# Tuning a minibinder to phosphopantetheine adenylyltransferase

The target is phosphopantetheine adenylyltransferase from Betaproteobacteria.

Target sequence: MIDKIIYPGSFDPITKGHEDIINQLQNLASVVIVAVAKDNDKNSLYSIDQRLNLLKELYQNHANIEVISYSGLTVDLAKKNNVSVIARGLRNEIDFAYERDLSDMNQKIDENIRTIFFQSDPALRSISSSLVRQLIHLNKDFSPFLSKKITNLINAWR

Starting binder: MKTPLEQKALALARFIKENFDGDSDDVSDHDLILLPLVKGFKALYAAENGGLSEEEDDEYFDIAVAKYYEVMN

Computed backbone of the complex, before any changes:
């Protein structure tokens, strides 16, 4: 059992794919830190506060899930929290090339940092936040890709 | 006082930051800026020094990281 693991991302918004990975992490670590990168606001659909609200609505009653925001390098966040394991999701071979390079860079900054890669359930693997954002911009039905609670929250903001 | 290579790393870091148009599905913008800086400066450093030895592998990286922090702070 890993003591603590960090799952970083923009979560703009959180999708069923992300939720599936968080469920897998809950089985592997005593504490899962879901870390929302706040420096991405320039290109994000939702503000950092909106993204944090979505995650807190899902996970505020899960004692082993911590929801935080952060600035700066993900490796520096991991060091600050005394965490040596970063979790990332993979959807395809293109993701792997980028995630490998990112993982190599992080380990070169701090040799104690390891990245573990996860695949969501095959049925959820095609889901991405960028697809959801695109559907929202087109006023198309995005609800199949988000949990019901998240869909309701986003629709309430409209 | 910066060396010529440090000046090039700084210029590259500024260029990447100014032209950054990241996808918000990823991690922090900081990670997404540092990664191409490291990769781009590695290539530039290797070209200026006729390649990389194992001993030199960390010098380009340390310079890139230092200039990243200078630009992002």
């Amino acid at each position: 059992m890993i003591d603590k693991i960090i799952y970083p991302g923009s979560f703009d918004p959180i999708t069923k794919g992300h939720e599936d990975i968080i469920n897998q992490l809950q089985n592997l670590a005593s504490v899962v830190i879901v870390a929302v990168a706040k420096d991405n606001d320039k290109n994000s659909l939702y503000s950092i506060d909106q993204r944090l609200n979505l995650l807190k609505e899902l996970y505020q009653n899960h004692a082993n899930i911590e929801v935080i925001s952060y600035s700066g390098l993900t490796v520096d966040l991991a060091k600050k929290n005394n965490v040596s394991v970063i979790a990332r999701g993979l959807r395809n071979e293109i993701d792997f090339a980028y995630e490998r390079d990112l993982s190599d860079m992080n380990q070169k900054i701090d040799e104690n940092i390891r990245t573990i890669f996860f695949q969501s359930d095959p049925a959820l693997r095609s889901i991405s936040s960028s697809l959801v954002r695109q559907l929202i911009h087109l006023n198309k039905d995005f609800s199949p890709f988000l949990s019901k609670k998240i869909t309701n929250l986003i629709n309430a903001w409209r | 006082m910066k060396t010529p290579l440090e000046q090039k790393a700084l210029a590259l870091a500024r260029f990447i930051k100014e032209n950054f148009d990241g996808d918000s599905d990823d991690v922090s913008d900081h990670d997404l800026i540092l990664l191409p800086l490291v990769k781009g400066f590695k290539a530039l450093y290797a070209a200026e020094n006729g390649g990389l030895s194992e001993e030199e592998d960390d010098e380009y990286f340390d310079i890139a990281v230092a200039k990243y922090y200078e630009v992002m702070n």

All structures and effects on binding described here are computed predictions, not laboratory measurements.

## Variant 1

Q: What happens with binder mutations Ser28 to Arg, Leu34 to Tyr and Phe61 to Leu?

A: They are predicted to impair binding severely, leaving no reliable pose. In the starting design, loop residue Ser28 hydrogen-bonds to target Asp39 and Gly72, while helical Leu34 and Phe61 both lean on target Met105. Larger side chains at 28 and 34 may crowd the interface, but no single mutation can be blamed.

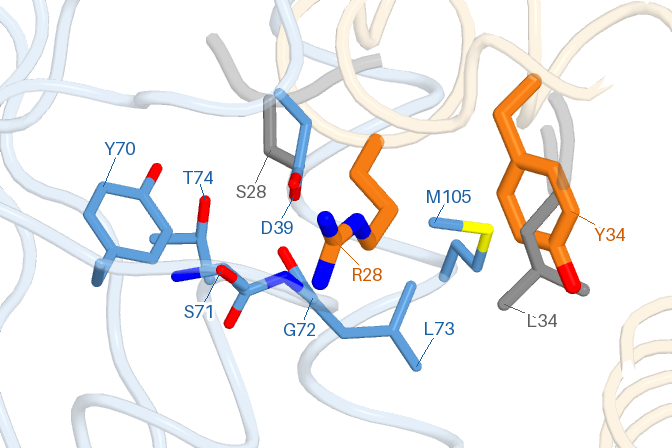
Ser28 to Arg and Leu34 to Tyr, overlaid on the earlier pose near target Asp39, Leu73 and Met105, with old side chains gray, new ones orange and target residues blue. Only one of the repeated predictions is pictured each time, with dashes for its possible hydrogen bonds; only those that persist from model to model count as bonds in the text.

## Variant 2

Q: How do Leu35 to Tyr, Asp58 to Glu and Tyr69 to His fare?

A: Predicted binding is impaired. On helix 2, Tyr35 keeps leucine's contacts, reaches target Tyr98 and hydrogen-bonds to target Asp101. On helix 3, however, Glu58 loses the salt bridge to target Lys108 and His69 loses the hydrogen bond to target Asp76. The losses may outweigh the gains.

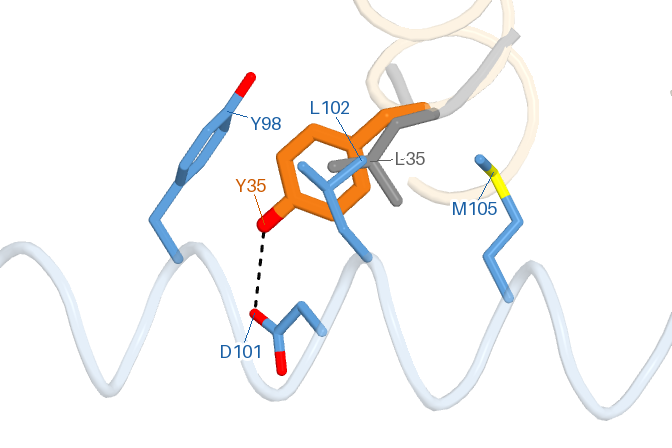
Leu35 to Tyr beside target Tyr98, Asp101, Leu102 and Met105.

## Variant 3

Q: What about Leu34 to Arg with Asp58 to Gly?

A: The pair is predicted to impair binding greatly, and placement becomes uncertain. Arginine brings charge to where leucine meets hydrophobic target Leu73 and Met105. Glycine cannot pair with target Lys108 and tends to destabilize helices. Either could be responsible.

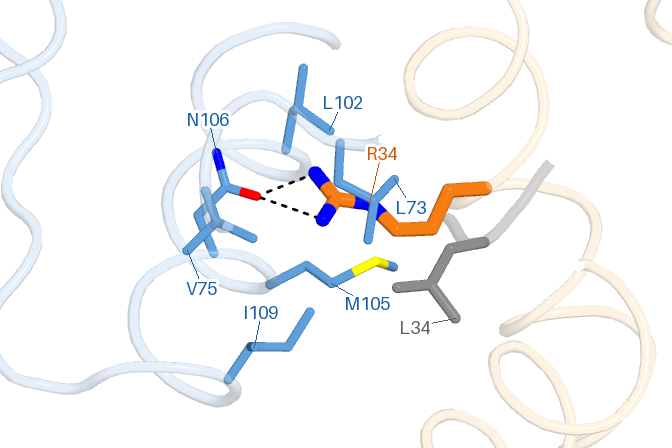
Leu34 to Arg near target Leu73, Met105 and Ile109.

## Variant 4

Q: What follows from Asp29 to Ser, Lys39 to Arg and Tyr68 to Phe?

A: This set is predicted to improve binding and becomes the incumbent. Early in helix 2, Ser29 keeps the backbone hydrogen bond to target Asn40 and adds a side-chain one. It also removes a negative charge beside target Asp39, which may help. Arg39 preserves the salt bridge to target Asp101, and Phe68 on helix 3 still rests on target Leu73. The credit cannot be divided.

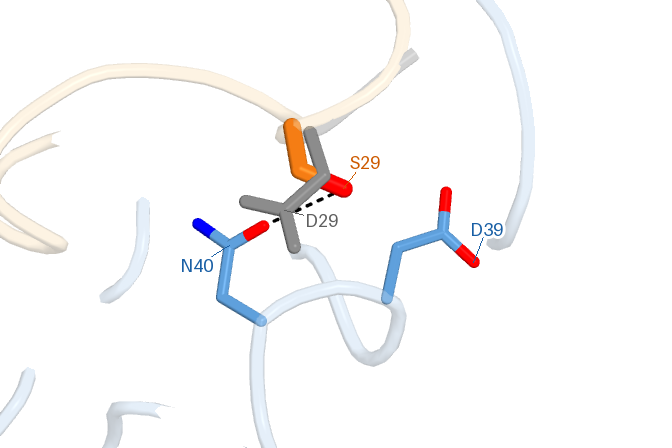
Ser29, replacing Asp, beside target Asp39 and Asn40.

## Variant 5

Q: What does Asp31 to Phe do alone?

A: The model predicts heavily impaired binding and finds no dependable pose. From helix 2, Asp31 hydrogen-bonds to both the backbone and side chain of target Thr74. A bulky, nonpolar ring cannot make those bonds, which probably explains the loss.

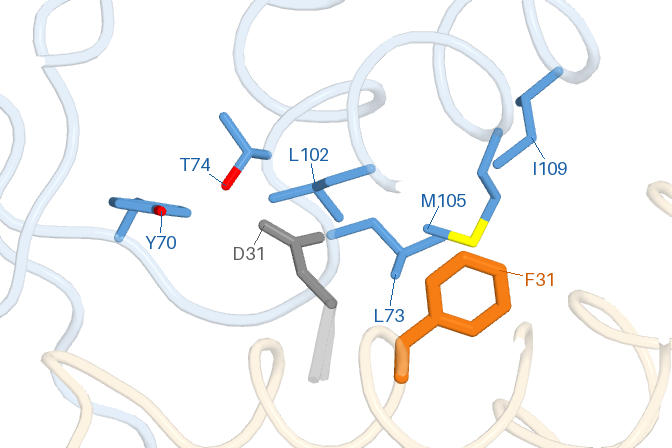
Asp31 to Phe, overlaid on the earlier pose near target Leu73, Thr74 and Leu102.

## Variant 6

Q: Where do Val27 to Met, Tyr60 to Arg and Phe68 back to Tyr lead?

A: They are predicted to impair binding sharply. In the loop, Met27 still touches target Arg88 and Leu102 but loses the backbone hydrogen bond to target Asn40. On helix 3, Arg60 gives up a faint contact with target Lys108, and Tyr68 stays on target Leu73. Binder Lys42 also comes near target Lys108, suggesting repulsion.

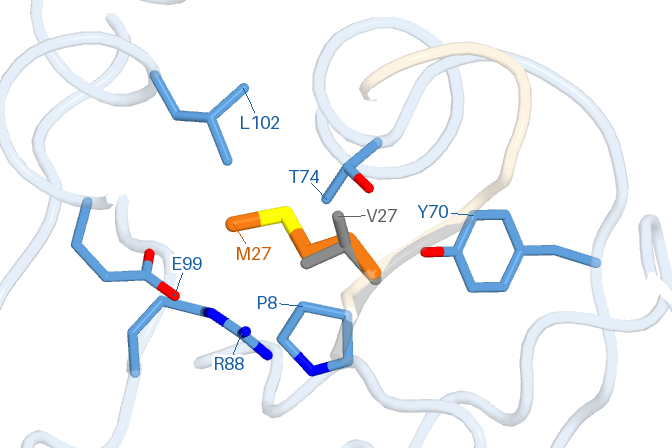
Val27 to Met among target Pro8, Arg88 and Leu102.

## Variant 7

Q: And Asp23 to Leu, Val27 to Phe and Asp31 to Asn?

A: Together they are predicted to impair binding. Leu23 forfeits the loop residue's salt bridge to target Arg133. Phe27 reaches target Tyr98 and Glu99 but lets go of target Asn40, and Asn31 bonds to the side chain of target Thr74 but no longer to its backbone. Extra packing apparently does not repay these polar losses.

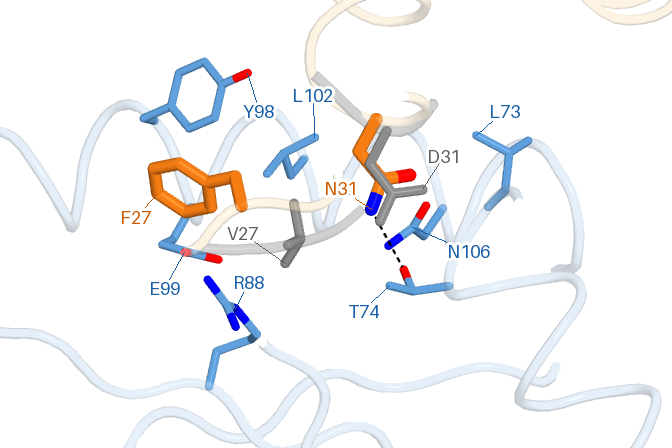
Val27 to Phe and Asp31 to Asn near target Thr74, Arg88, Tyr98 and Leu102.

## Variant 8

Q: How does the design respond to Ser24 to Tyr with Leu44 to Glu?

A: Binding is predicted to improve, making this the incumbent. Ser24 only grazed the target, whereas Tyr24 lies against target Tyr98 and hydrogen-bonds to target Asp95 and Glu99. Nearby, binder Asp26 gains bonds to the backbone of target Ser10 and Phe11, although binder Asp57 loses its salt bridge to target Lys108. Position 44, on helix 2, has no lasting target contact either way, so tyrosine is the likelier, though unproven, cause.

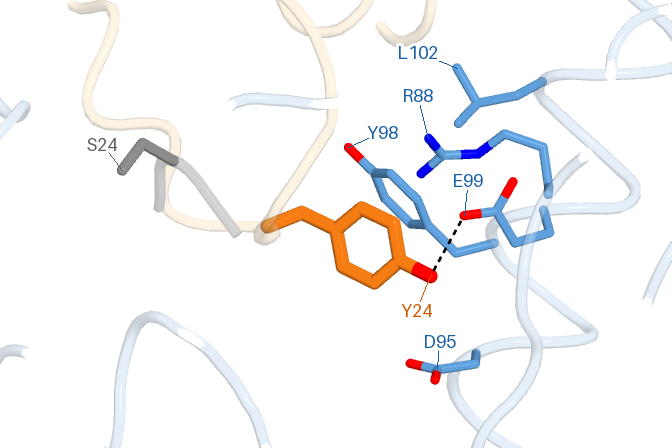
Ser24 to Tyr near target Asp95, Tyr98 and Glu99, with the old binder overlaid on the new pose.

## Variant 9

Q: What comes of Gly22 to Val?

A: A large impairment of binding is predicted, with no trustworthy pose. Gly22 only brushes target Asn43, so contacts do not explain this. Perhaps the loop needs a backbone shape that glycine allows and branched valine resists.

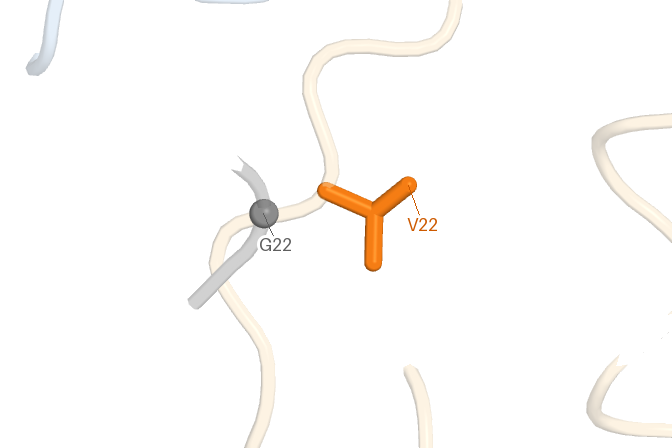
Gly22 to Val overlaid on the earlier pose, with no target residue close enough to draw.

## Variant 10

Q: What if Val27 to Phe is paired with His30 to Gln?

A: The pairing is predicted to impair binding. Phe27 adds contact with target Arg88. On helix 2, Gln30 keeps histidine's hydrogen bond to target Asp39 but leaves target Leu73. Binder Asp26 also loses its bond to target Ser10, so the loop may be displaced.

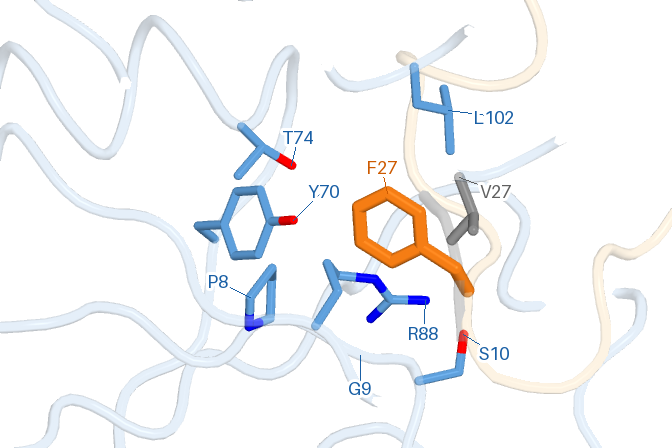
Val27 to Phe near target Ser10, Arg88 and Leu102.

## Variant 11

Q: What is the effect of Asp25 to Tyr, Val27 to Gln and Leu32 to Val?

A: Predicted binding is essentially unchanged, and the incumbent stays. Tyr25 abandons target Ser129, Ser130 and Arg133 for target Arg88 and Tyr98. Gln27 trades target Leu102 for hydrogen bonds to target Ser10 and Tyr98, while the shorter Val32 on helix 2 scarcely reaches that tyrosine. Binder Tyr24 loses its hydrogen bonds. Gains and losses seem to cancel.

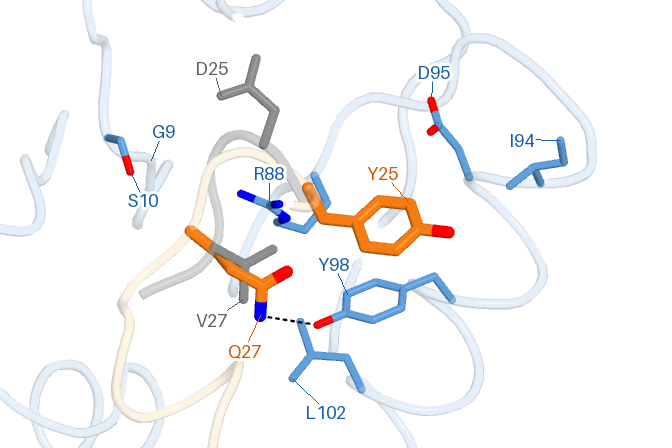
Val27 to Gln and Asp25 to Tyr near target Ser10, Arg88 and Tyr98.

## Variant 12

Q: How about Tyr24 to Asn, Asp25 to Gln and Asp26 to Met?

A: These loop mutations are predicted to impair binding markedly. Asn24 makes no stable contact, Gln25 loses the salt bridge to target Arg133, and Met26 cannot reproduce aspartate's bonds to target Ser10, Phe11 and His18. Removing neighboring anchors together probably explains the size of the drop.

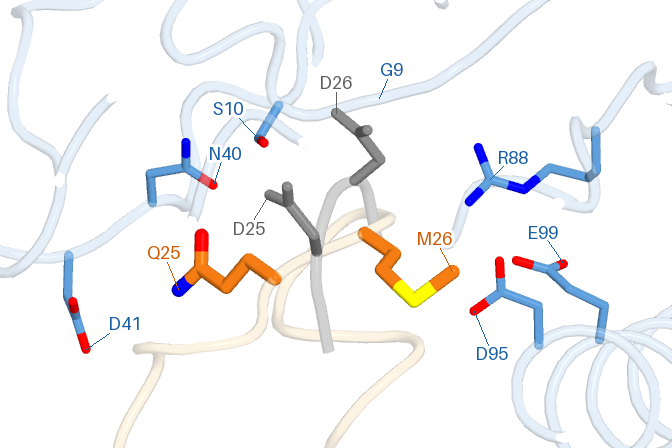
Asp26 to Met and Asp25 to Gln near target Ser10, Asn40, Arg88 and Glu99.

## Variant 13

Q: What does binder Arg39 to Gln do?

A: It is predicted to improve binding and is carried forward. The salt bridge to target Asp101 becomes a neutral hydrogen bond, so positive charge appears unnecessary here. The contacts do not explain the gain, especially as binder Tyr24 loses its bond to target Glu99.

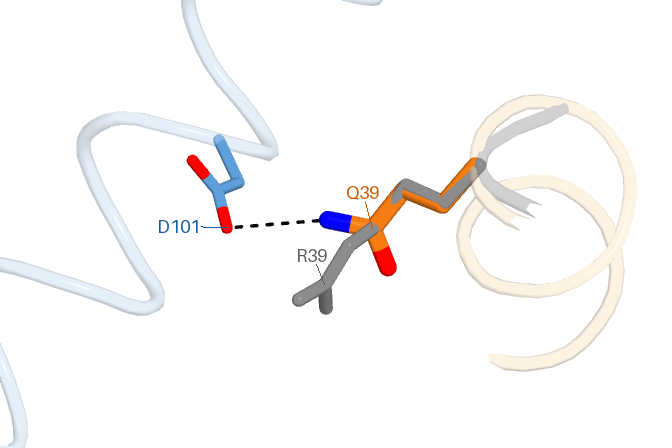
Arg39 to Gln opposite target Asp101.

## Variant 14

Q: What happens with His30 to Gln on its own?

A: Binding is predicted to be strongly impaired. Gln30 loses both the hydrogen bond to target Asp39 and the contact with target Leu73, and binder Tyr24 and Asp26 shed hydrogen bonds too. The Leu73 contact also disappears in variant 10, suggesting that histidine's ring packs in a way glutamine cannot.

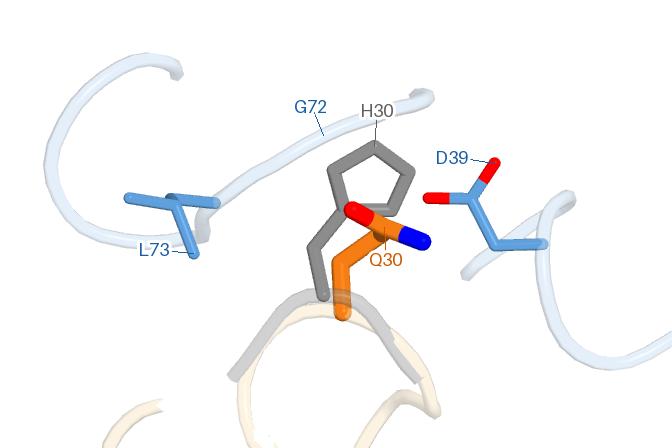
His30 to Gln beside target Asp39, Gly72 and Leu73.

## Variant 15

Q: How do Asp25 to Ala, His30 to Trp and Leu34 to Arg turn out?

A: The prediction is badly impaired binding without a credible pose. Alanine cannot pair with target Arg133, tryptophan may be too large beside target Asp39 and Gly72, and arginine again puts charge by target Leu73 and Met105. Their separate costs are unknown.

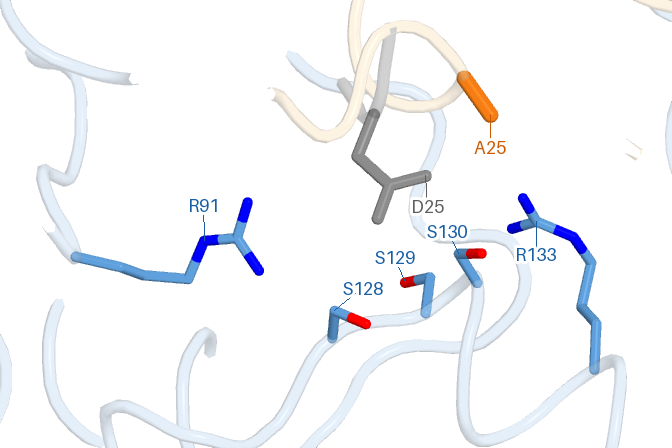
Asp25 to Ala near target Ser129, Ser130 and Arg133.

## Variant 16

Q: What results from His30 to Gln, Ala64 to Ile and Tyr69 to Arg?

A: They are predicted to impair binding greatly, and no convincing pose emerges. Gln30 is already costly alone. On helix 3, Ala64 has no consistent target contact, while Arg69 replaces a ring that touches target Leu73 and hydrogen-bonds to target Asp76. Whether these add to the damage is unclear.

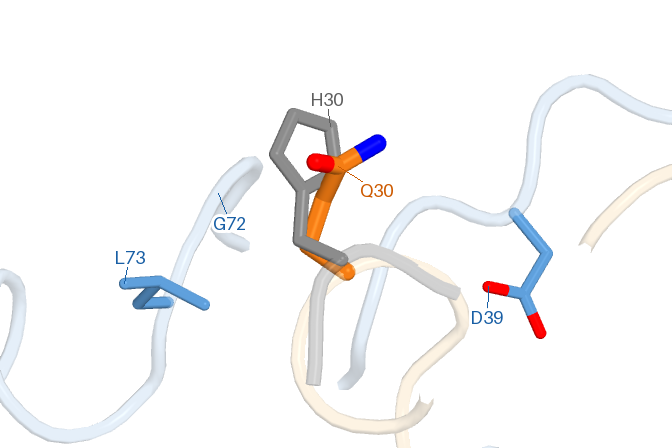
His30 to Gln near target Asp39, Gly72 and Leu73.

## What the predictions favor

The best design is variant 13, which has a confidently modelled interface and far better predicted binding than the start. It carries Ser24 to Tyr, Asp29 to Ser, Lys39 to Gln, Leu44 to Glu and Tyr68 to Phe.

Final binder: MKTPLEQKALALARFIKENFDGDYDDVSSHDLILLPLVQGFKAEYAAENGGLSEEEDDEYFDIAVAKFYEVMN

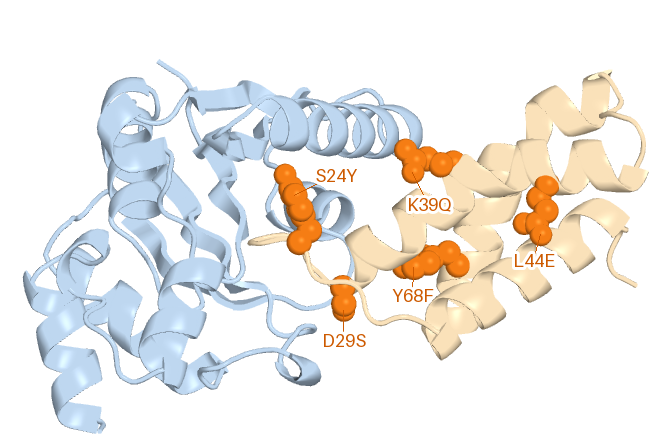
The final complex, with the target pale blue, the binder pale orange and side chains that differ from the start as orange spheres.

In the binder's loop, the predictions favor glycine at 22, tyrosine at 24 against target Asp95 and Tyr98, and compact valine at 27. Aspartates at 23 and 25 pair with target Arg133, though Asp25 can be traded alongside other mutations. Asp26 grips target Ser10, Phe11 and His18.

On helix 2, they favor small, polar Ser29 by target Asn40, His30 between target Asp39 and Leu73, Asp31 bonded to target Thr74, and neutral Gln39 opposite target Asp101. Hydrophobic Leu34, Leu35, Phe61 and Phe68 cover the target patch of Leu73, Leu102, Met105 and Ile109, with Tyr69 bonding to target Asp76.

The clearest things to avoid, each tested alone, are valine at binder position 22, glutamine at 30 and phenylalanine at 31. Arginine at 34, larger hydrophobic residues at 27 and replacements for Tyr69 also look unfavorable, but only in combination with other mutations.